# Side-chain swaps in a nanobody against a NifU C-terminal domain protein

A cysteine at the end of a short helical stretch marks the site considered here, on a NIF system FeS cluster assembly NifU C-terminal domain-containing protein from Burkholderiaceae. The binder was a nanobody, numbered sequentially along its chain rather than by an antibody scheme. All structures and binding outcomes were computed, and none was measured.

Target sequence: MSAQLDDFRRALTPTREGLEAAGFDFEVSEVEGRMKLKVIAGAGACEDCLVPKSLFRDMAVAEIREAGLPERDFDIVYPVDGRRS

Starting nanobody: QVQLQESGGGLVQAGGSLRLSCAASGRTDSIFFMGWFRQAPGKEREFVATVLWSSGSTVYADFVKGRFTLSRDNAKNMVYLQMNSLKPEDTAVYYCGADERLVNPYYSGFYDYWGQGTQVTVSS

Here is the predicted structure of the unmutated complex.
Amino acid sequence: MSAQLDDFRRALTPTREGLEAAGFDFEVSEVEGRMKLKVIAGAGACEDCLVPKSLFRDMAVAEIREAGLPERDFDIVYPVDGRRS
Amino acid sequence: QVQLQESGGGLVQAGGSLRLSCAASGRTDSIFFMGWFRQAPGKEREFVATVLWSSGSTVYADFVKGRFTLSRDNAKNMVYLQMNSLKPEDTAVYYCGADERLVNPYYSGFYDYWGQGTQVTVSS
Repeated sequence: MSAQLDDFRRALTPTREGLEAAGFDFEVSEVEGRMKLKVIAGAGACEDCLVPKSLFRDMAVAEIREAGLPERDFDIVYPVDGRRS
Repeated sequence: QVQLQESGGGLVQAGGSLRLSCAASGRTDSIFFMGWFRQAPGKEREFVATVLWSSGSTVYADFVKGRFTLSRDNAKNMVYLQMNSLKPEDTAVYYCGADERLVNPYYSGFYDYWGQGTQVTVSS
């Protein structure tokens, strides 16, 4: 049941706003039961300036926990990840 | 504009403790990371610790090894660095920095605002 996906989007608002301030967009989606946190480069975004994925994960986990939401596995996708496909 | 003011530096013997404070004023609602760097004579400014202001998540440099603890007081726009088990190699000027973007917080070049620094001297 993915009725809770909007709850996760709401919990991750600080992350989204920080990414937008750095010139990125941020999407939360669900693929085959797995949540996906996707960072999208906007015009003029410095892709090399992004926080390391490990730090991004720690921040996302903390924000989800602070919102009182259940722990949930997720994948993190950065703009450079698309270049490997 | 954001202004930062450090305090709490001083002289302490090895094994001792100090607590550094940083007060933020001005347009503090835009702060994303706020934290500490240090600079010893002849060296580059080195990352110590930072906090993500919205969630309280903290990140520490490897050399900290649990000796330092970063905390914040949201009501007062303050961060504190509790430094325990101090070593002579911790001697440096400690700078408070603030950053308004979700970018790599390890690099001093991404921080938009800085305080004047506070000297920490650890004698053996």

The starting nanobody had no reliably modelled position on the target. Swaps always refer to nanobody residues.

## Round 1

Changing valine 59 to alanine in CDR2 left predicted binding about the same. The smaller side chain found no lasting contact with the target, and the starting sequence remained the best design so far.

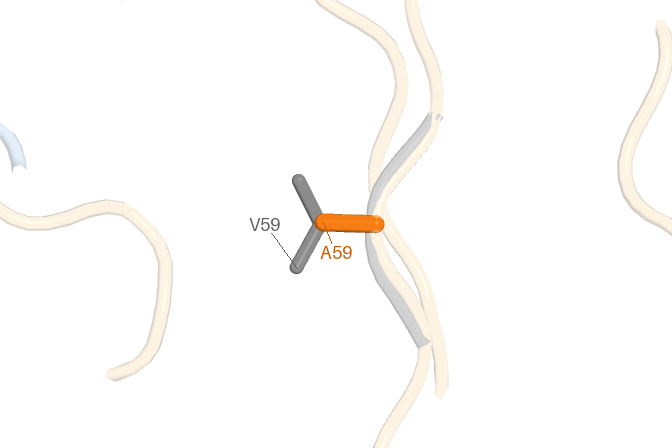
Valine 59 to alanine, with the old binder laid onto the new pose and no target residue near enough to draw; close-ups show old side chains in gray, new ones in orange and target residues in blue. The close-ups each come from a single predicted structure, whose polar contacts are dashed; some don't hold up in repeat predictions, and the text doesn't count them.

## Round 2

Swapping asparagine 104 to methionine in CDR3 was predicted to strengthen binding, and the swap was kept. The nanobody now had a defined pose, with Met104 lying against the target's Cys49 and Pro52 and forming a backbone-to-backbone hydrogen bond with Cys49. A flexible, nonpolar side chain plausibly suited these neighbours, although the hydrogen bond itself did not require methionine.

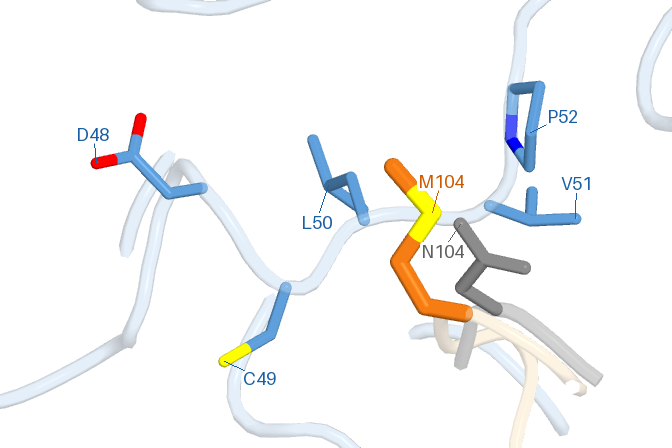
Asparagine 104 to methionine, beside target residues Asp48 to Pro52.

## Round 3

Serine 54 to arginine in CDR2, with phenylalanine 110 to histidine in CDR3, gave a better predicted binder, and both were carried forward. Ser54 had only grazed the target's Met59 and Ala62, whereas the longer arginine rested against Pro14 and Met59. His110 preserved the phenylalanine's contact with target Cys49, and the nanobody's Ser57 settled against target Asp58. Arginine's reach may have helped, but neither swap was tested alone.

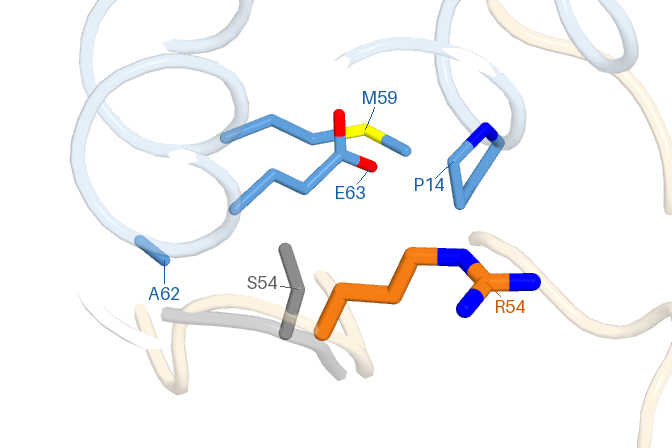
Serine 54 to arginine, with target Pro14, Met59, Ala62 and Glu63.

## Round 4

Three CDR3 swaps, arginine 101 to isoleucine, valine 103 to alanine and proline 105 to tryptophan, were expected to reduce affinity sharply. The original residues had touched the target at Ala21 and Ala22, at Cys49, and at Leu55, respectively. The variant could no longer be placed with confidence and was dropped. Lost packing or a reshaped loop could have been responsible.

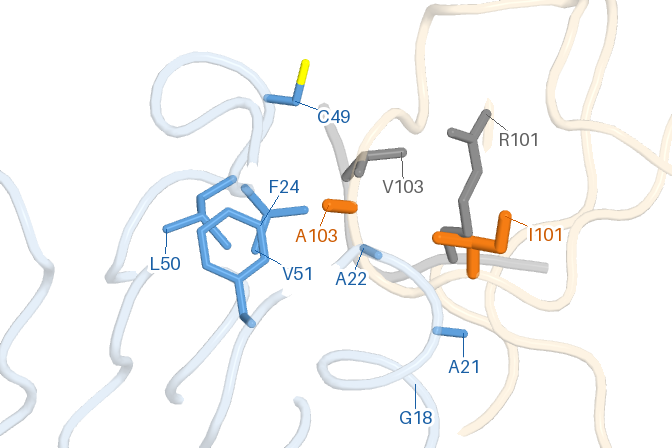
Valine 103 to alanine and arginine 101 to isoleucine, near target Ala21, Ala22 and Cys49.

## Round 5

Predicted binding weakened greatly with arginine 54 to threonine, serine 57 to tyrosine and leucine 102 to isoleucine, so none was kept. Thr54 reached the target's Pro14 but not Met59. Tyr57 retained the hydrogen bond to target Asp58 and also covered Leu55, which the nanobody's Phe33 and Leu52 no longer touched.

In CDR3, Leu102 had nestled among target Thr15, Gly18, Leu19, Val51 and Met59, with backbone hydrogen bonds to Gly18 and Val51. Isoleucine gained Phe56 but lost Thr15 and the bond to Val51. The cost could not be assigned to a single swap.

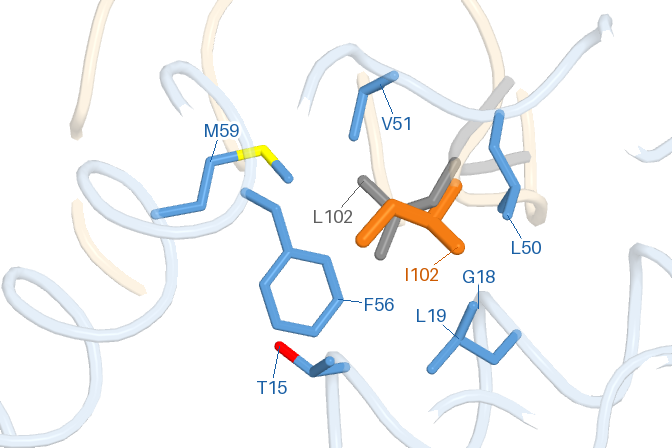
Leucine 102 to isoleucine, among target Thr15, Gly18, Leu19, Val51, Phe56 and Met59.

## Round 6

Leucine 52 to serine in CDR2, with tyrosine 106 to histidine in CDR3, made a much poorer predicted binder and was discarded. Leucine had spanned the target's Leu55 and Met59, while the small, polar serine reached only Met59. His106 lost the tyrosine's contact with target Pro52, and the nanobody's Arg54 slipped off Met59. Thinner coverage of these nonpolar residues was a likely cause.

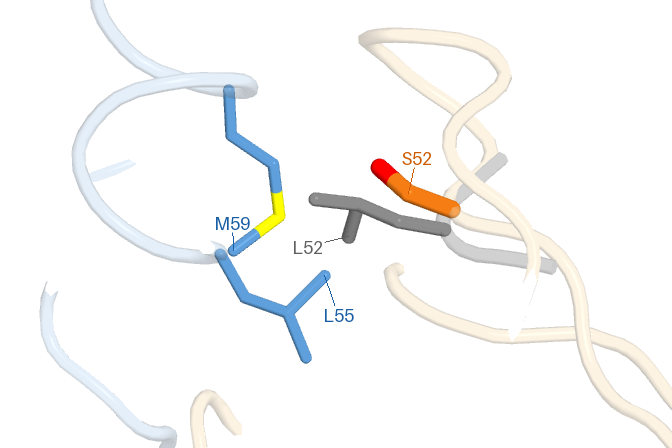
Leucine 52 to serine, facing target Leu55 and Met59.

## Round 7

On its own, valine 59 to isoleucine was predicted to weaken binding substantially, and valine stayed. Both side chains touched the target's Leu55, but the nanobody's Arg54 lost target Met59, and its Leu102 lost Thr15 and the backbone bond to Val51. The extra carbon may have nudged the whole nanobody out of register.

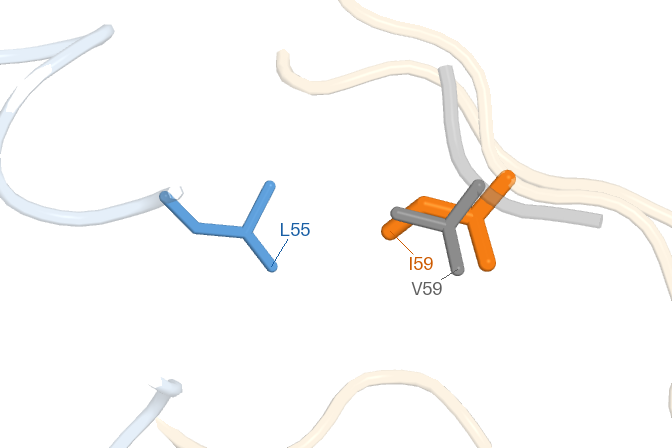
Valine 59 to isoleucine, next to target Leu55.

## Round 8

Reverting methionine 104 to asparagine made little difference to expected affinity, and the best design so far kept methionine. Asparagine preserved the backbone bond to target Cys49 but not the contact with Pro52. The nanobody's Leu102 also lost its bond to target Val51, Val103 left Cys49, and Tyr106 left Pro52. The contacts did not explain why these losses cost so little.

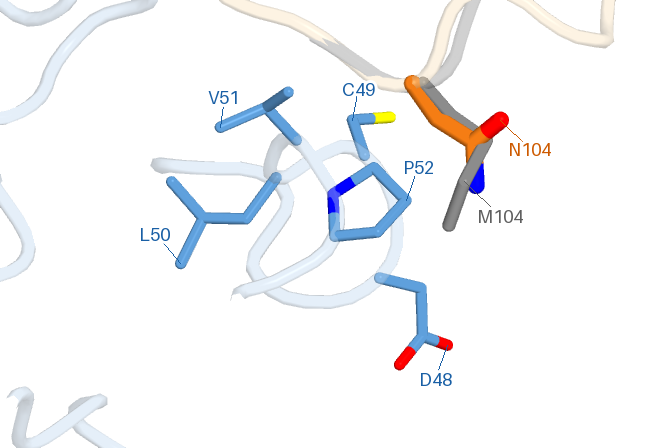
Methionine 104 to asparagine, beside target Cys49 and Pro52.

## Round 9

Phenylalanine 33 to proline in CDR1, serine 55 to asparagine and leucine 102 to glutamine were together expected to reduce affinity severely. No dependable pose remained, and the set was rejected. Phe33 had leaned on the target's Val51 and Leu55, and the nanobody's Ser55 on target Asp58. Removing that aromatic ring while putting a polar amide into the largely nonpolar pocket around position 102 probably undermined the core of the interface.

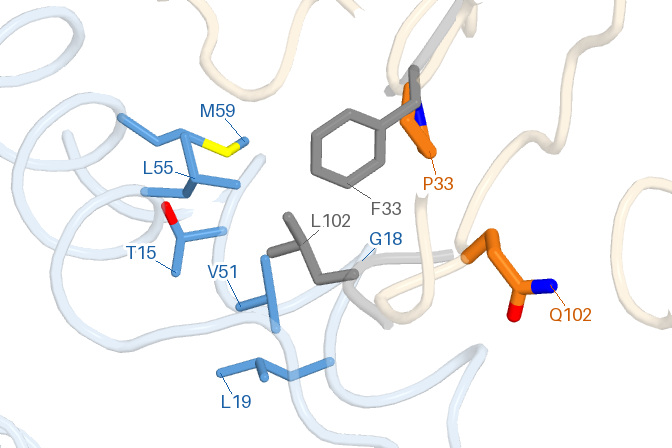
Leucine 102 to glutamine and phenylalanine 33 to proline, with the variant laid onto the earlier pose near target Leu19, Val51, Leu55 and Met59.

## Round 10

A far poorer predicted binder resulted from leucine 52 to glutamine with proline 105 to valine, and neither was retained. Glutamine still touched the target's Leu55 and Met59 and added a hydrogen bond to the Leu55 backbone. Val105, however, lost the proline's contact with Leu55, and the nanobody's Arg54, Ser57 and Leu102 each gave up a contact. The new bond apparently could not offset a more polar side chain, a less constrained loop, or both.

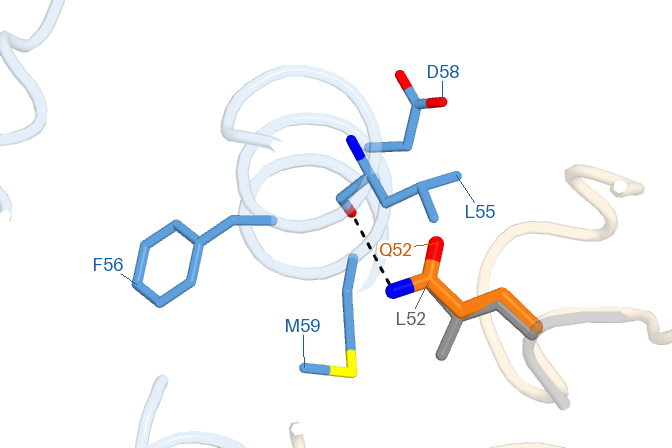
Leucine 52 to glutamine, with target Leu55, Phe56, Asp58 and Met59.

## Round 11

Phenylalanine 32 to isoleucine in CDR1, leucine 102 to phenylalanine and valine 103 to isoleucine were expected to enhance affinity, and all entered the best design so far. Phe102 kept the leucine's neighbours and the backbone bond to target Gly18, and extended to Phe56, though the bond to Val51 was lost. Ile103 added target Ala22 to its Cys49 contact.

Ile32 touched only target Gly18, giving up Pro14 and Met59, while the nanobody's Pro105 and Tyr106 lost their contacts. Fuller nonpolar packing at 102 and 103 may have outweighed these losses, but no swap was isolated.

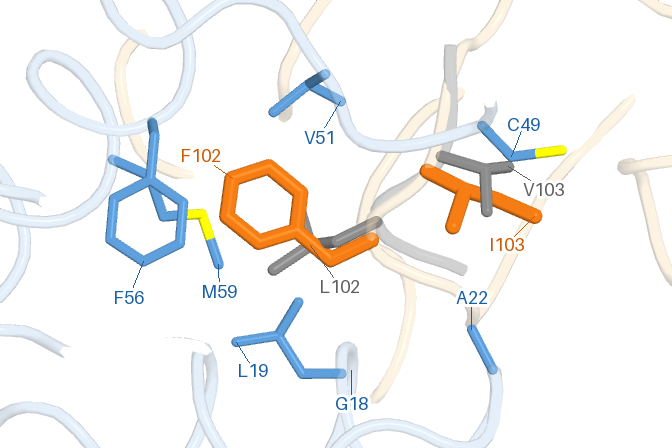
Leucine 102 to phenylalanine and valine 103 to isoleucine, with target Gly18, Leu19, Ala22, Cys49, Val51, Phe56 and Met59.

## Round 12

Leucine 52 to phenylalanine, with serine 57 to histidine, was predicted to weaken binding and was set aside. The pose shifted, taking Phe52 away from the target's Leu55 and onto Pro14 and Thr15 while it kept Met59. His57 touched target Asp58 and Met59 but lacked the serine's hydrogen bond. The nanobody's Arg54 traded a salt bridge with target Glu63 for one with Glu17. The two rings were perhaps too bulky for the earlier arrangement.

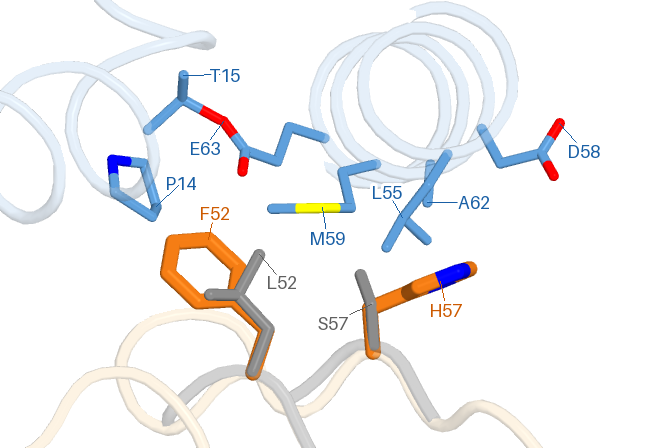
Leucine 52 to phenylalanine and serine 57 to histidine, with the old binder laid onto the new pose near target Pro14, Thr15, Leu55, Asp58 and Met59.

## Round 13

Expected affinity fell steeply with leucine 52 to valine and isoleucine 103 to leucine, so both were dropped. The shorter valine held the target's Met59 but missed Leu55, as serine had. Leu103 still met target Ala22 and Cys49, yet the flanking Arg101 and Met104 lost their side-chain packing against those residues, and the Arg54 salt bridge to target Glu63 disappeared. Shape evidently mattered even among nonpolar residues.

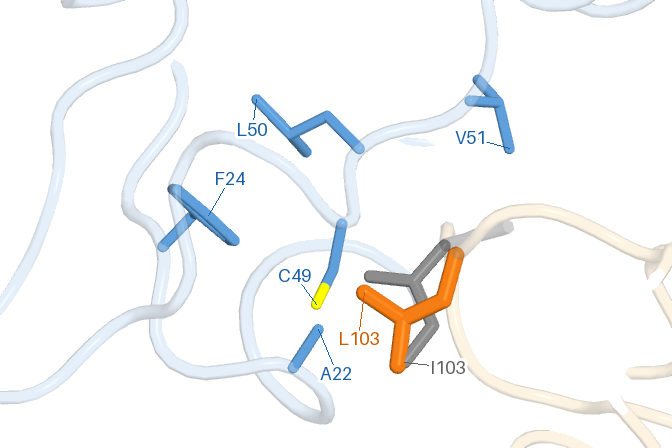
Isoleucine 103 to leucine, near target Ala22, Phe24, Cys49 and Val51.

## Round 14

Methionine 104 to asparagine, repeated in the updated design, gave a poorer predicted binder, and methionine remained. Both residues touched target Cys49 and bonded to its backbone, so the contacts did not account for the difference. Given the neutral result in round 8, methionine's advantage seemed to depend on the surrounding sequence.

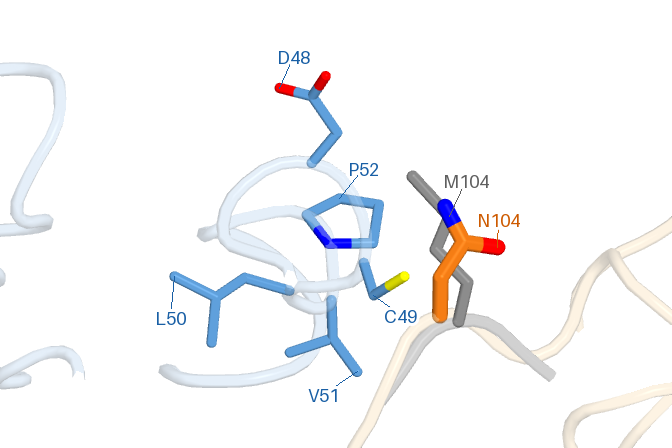
Methionine 104 to asparagine, with target residues Asp48 to Pro52.

## Round 15

Aspartate 99 to leucine and tyrosine 107 to arginine, both in CDR3, were predicted to strengthen binding and were adopted. Position 99 had no persistent target contact before or after. Arg107 brushed the target's Asp48 and Cys49, where tyrosine had made no stable contact, and the nanobody's Leu52 gained target Asp58. The more positive net charge may have suited this acid-rimmed site, but the contacts explained little.

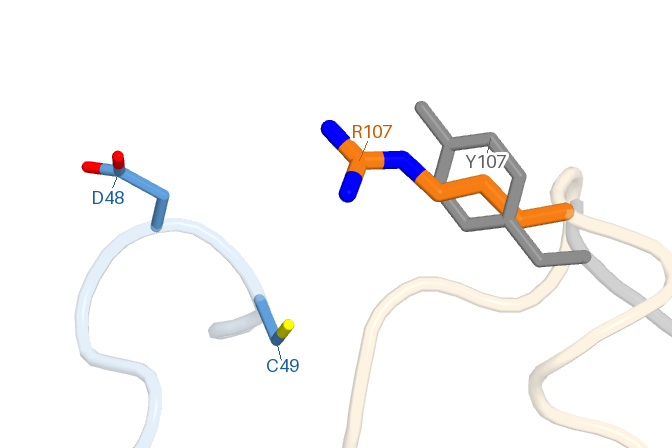
Tyrosine 107 to arginine, near target Asp48 and Cys49.

## Round 16

Isoleucine 32 to methionine neither enhanced nor reduced expected affinity appreciably, so isoleucine was retained. Methionine exchanged a faint contact with target Gly18 for one with Met59, while the nanobody's Leu52 lost target Asp58. Position 32 appeared to accept either nonpolar side chain.

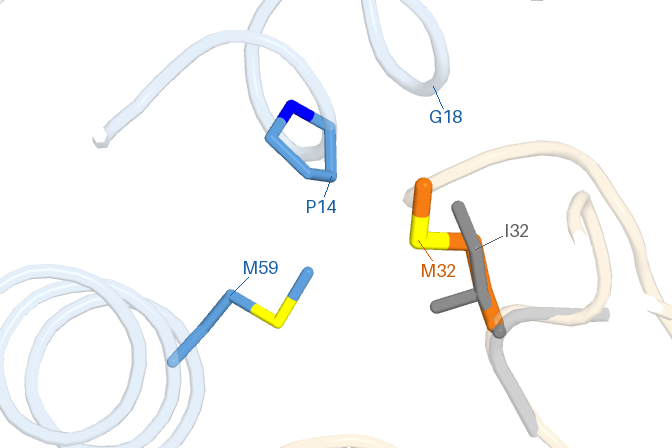
Isoleucine 32 to methionine, with target Pro14, Gly18 and Met59.

## Round 17

Arginine 101 to isoleucine, with arginine 107 to leucine, produced a much poorer predicted binder and was not kept. Ile101 covered the target's Ala21 and Ala22 as arginine had, but Leu107 drew away from Asp48 and Cys49. The nanobody's Tyr106 regained target Pro52, while Arg54 lost its salt bridge to Glu63. Removing two positive charges may have weakened attraction to the acidic target.

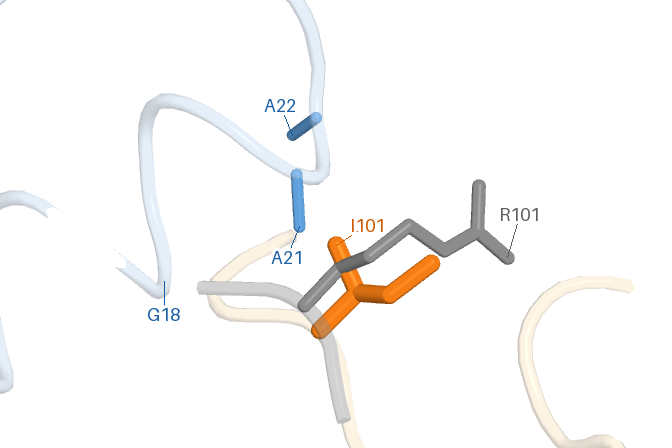
Arginine 101 to isoleucine, beside target Gly18, Ala21 and Ala22.

## What the predictions favor

The best design overall came from round 15. It was a far better predicted binder than the start and had a confidently modelled interface.

Final nanobody: QVQLQESGGGLVQAGGSLRLSCAASGRTDSIIFMGWFRQAPGKEREFVATVLWRSGSTVYADFVKGRFTLSRDNAKNMVYLQMNSLKPEDTAVYYCGALERFIMPYRSGHYDYWGQGTQVTVSS

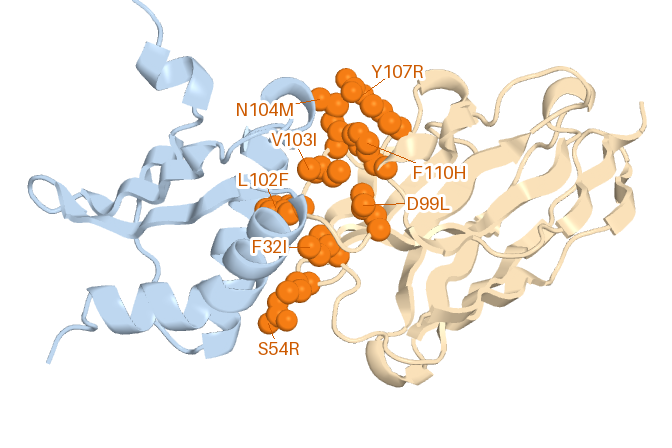
The final complex, with the target in pale blue, the nanobody in pale orange and side chains that differ from the start as orange spheres.

The predictions favored a nonpolar core centred on CDR3. Phe102 filled the pocket formed by target Thr15, Gly18, Leu19, Val51, Phe56 and Met59, bonding to the Gly18 backbone. The nanobody's Ile103, Met104 and His110 gathered around target Cys49, with Met104 supplying another backbone bond. Target Leu55 was covered by the nanobody's Phe33, Leu52 and Val59, where fit appeared to matter: every variant replacing Leu52 fared worse, though always alongside another swap, and isoleucine at 59 was costly alone.

Around that core, the predictions favored small polar residues and positive charge. The nanobody's Ser55 and Ser57 met target Asp58, the latter through a hydrogen bond. Arg54 formed salt bridges with target Glu63 and Glu66, Arg101 lay across Ala21 and Ala22, and Arg107 sat near Asp48. On evidence drawn mostly from combined swaps, the changes to avoid were polar residues in the core, extra bulk at 52, 57 or 59, replacement of Pro105, and removal of the arginines.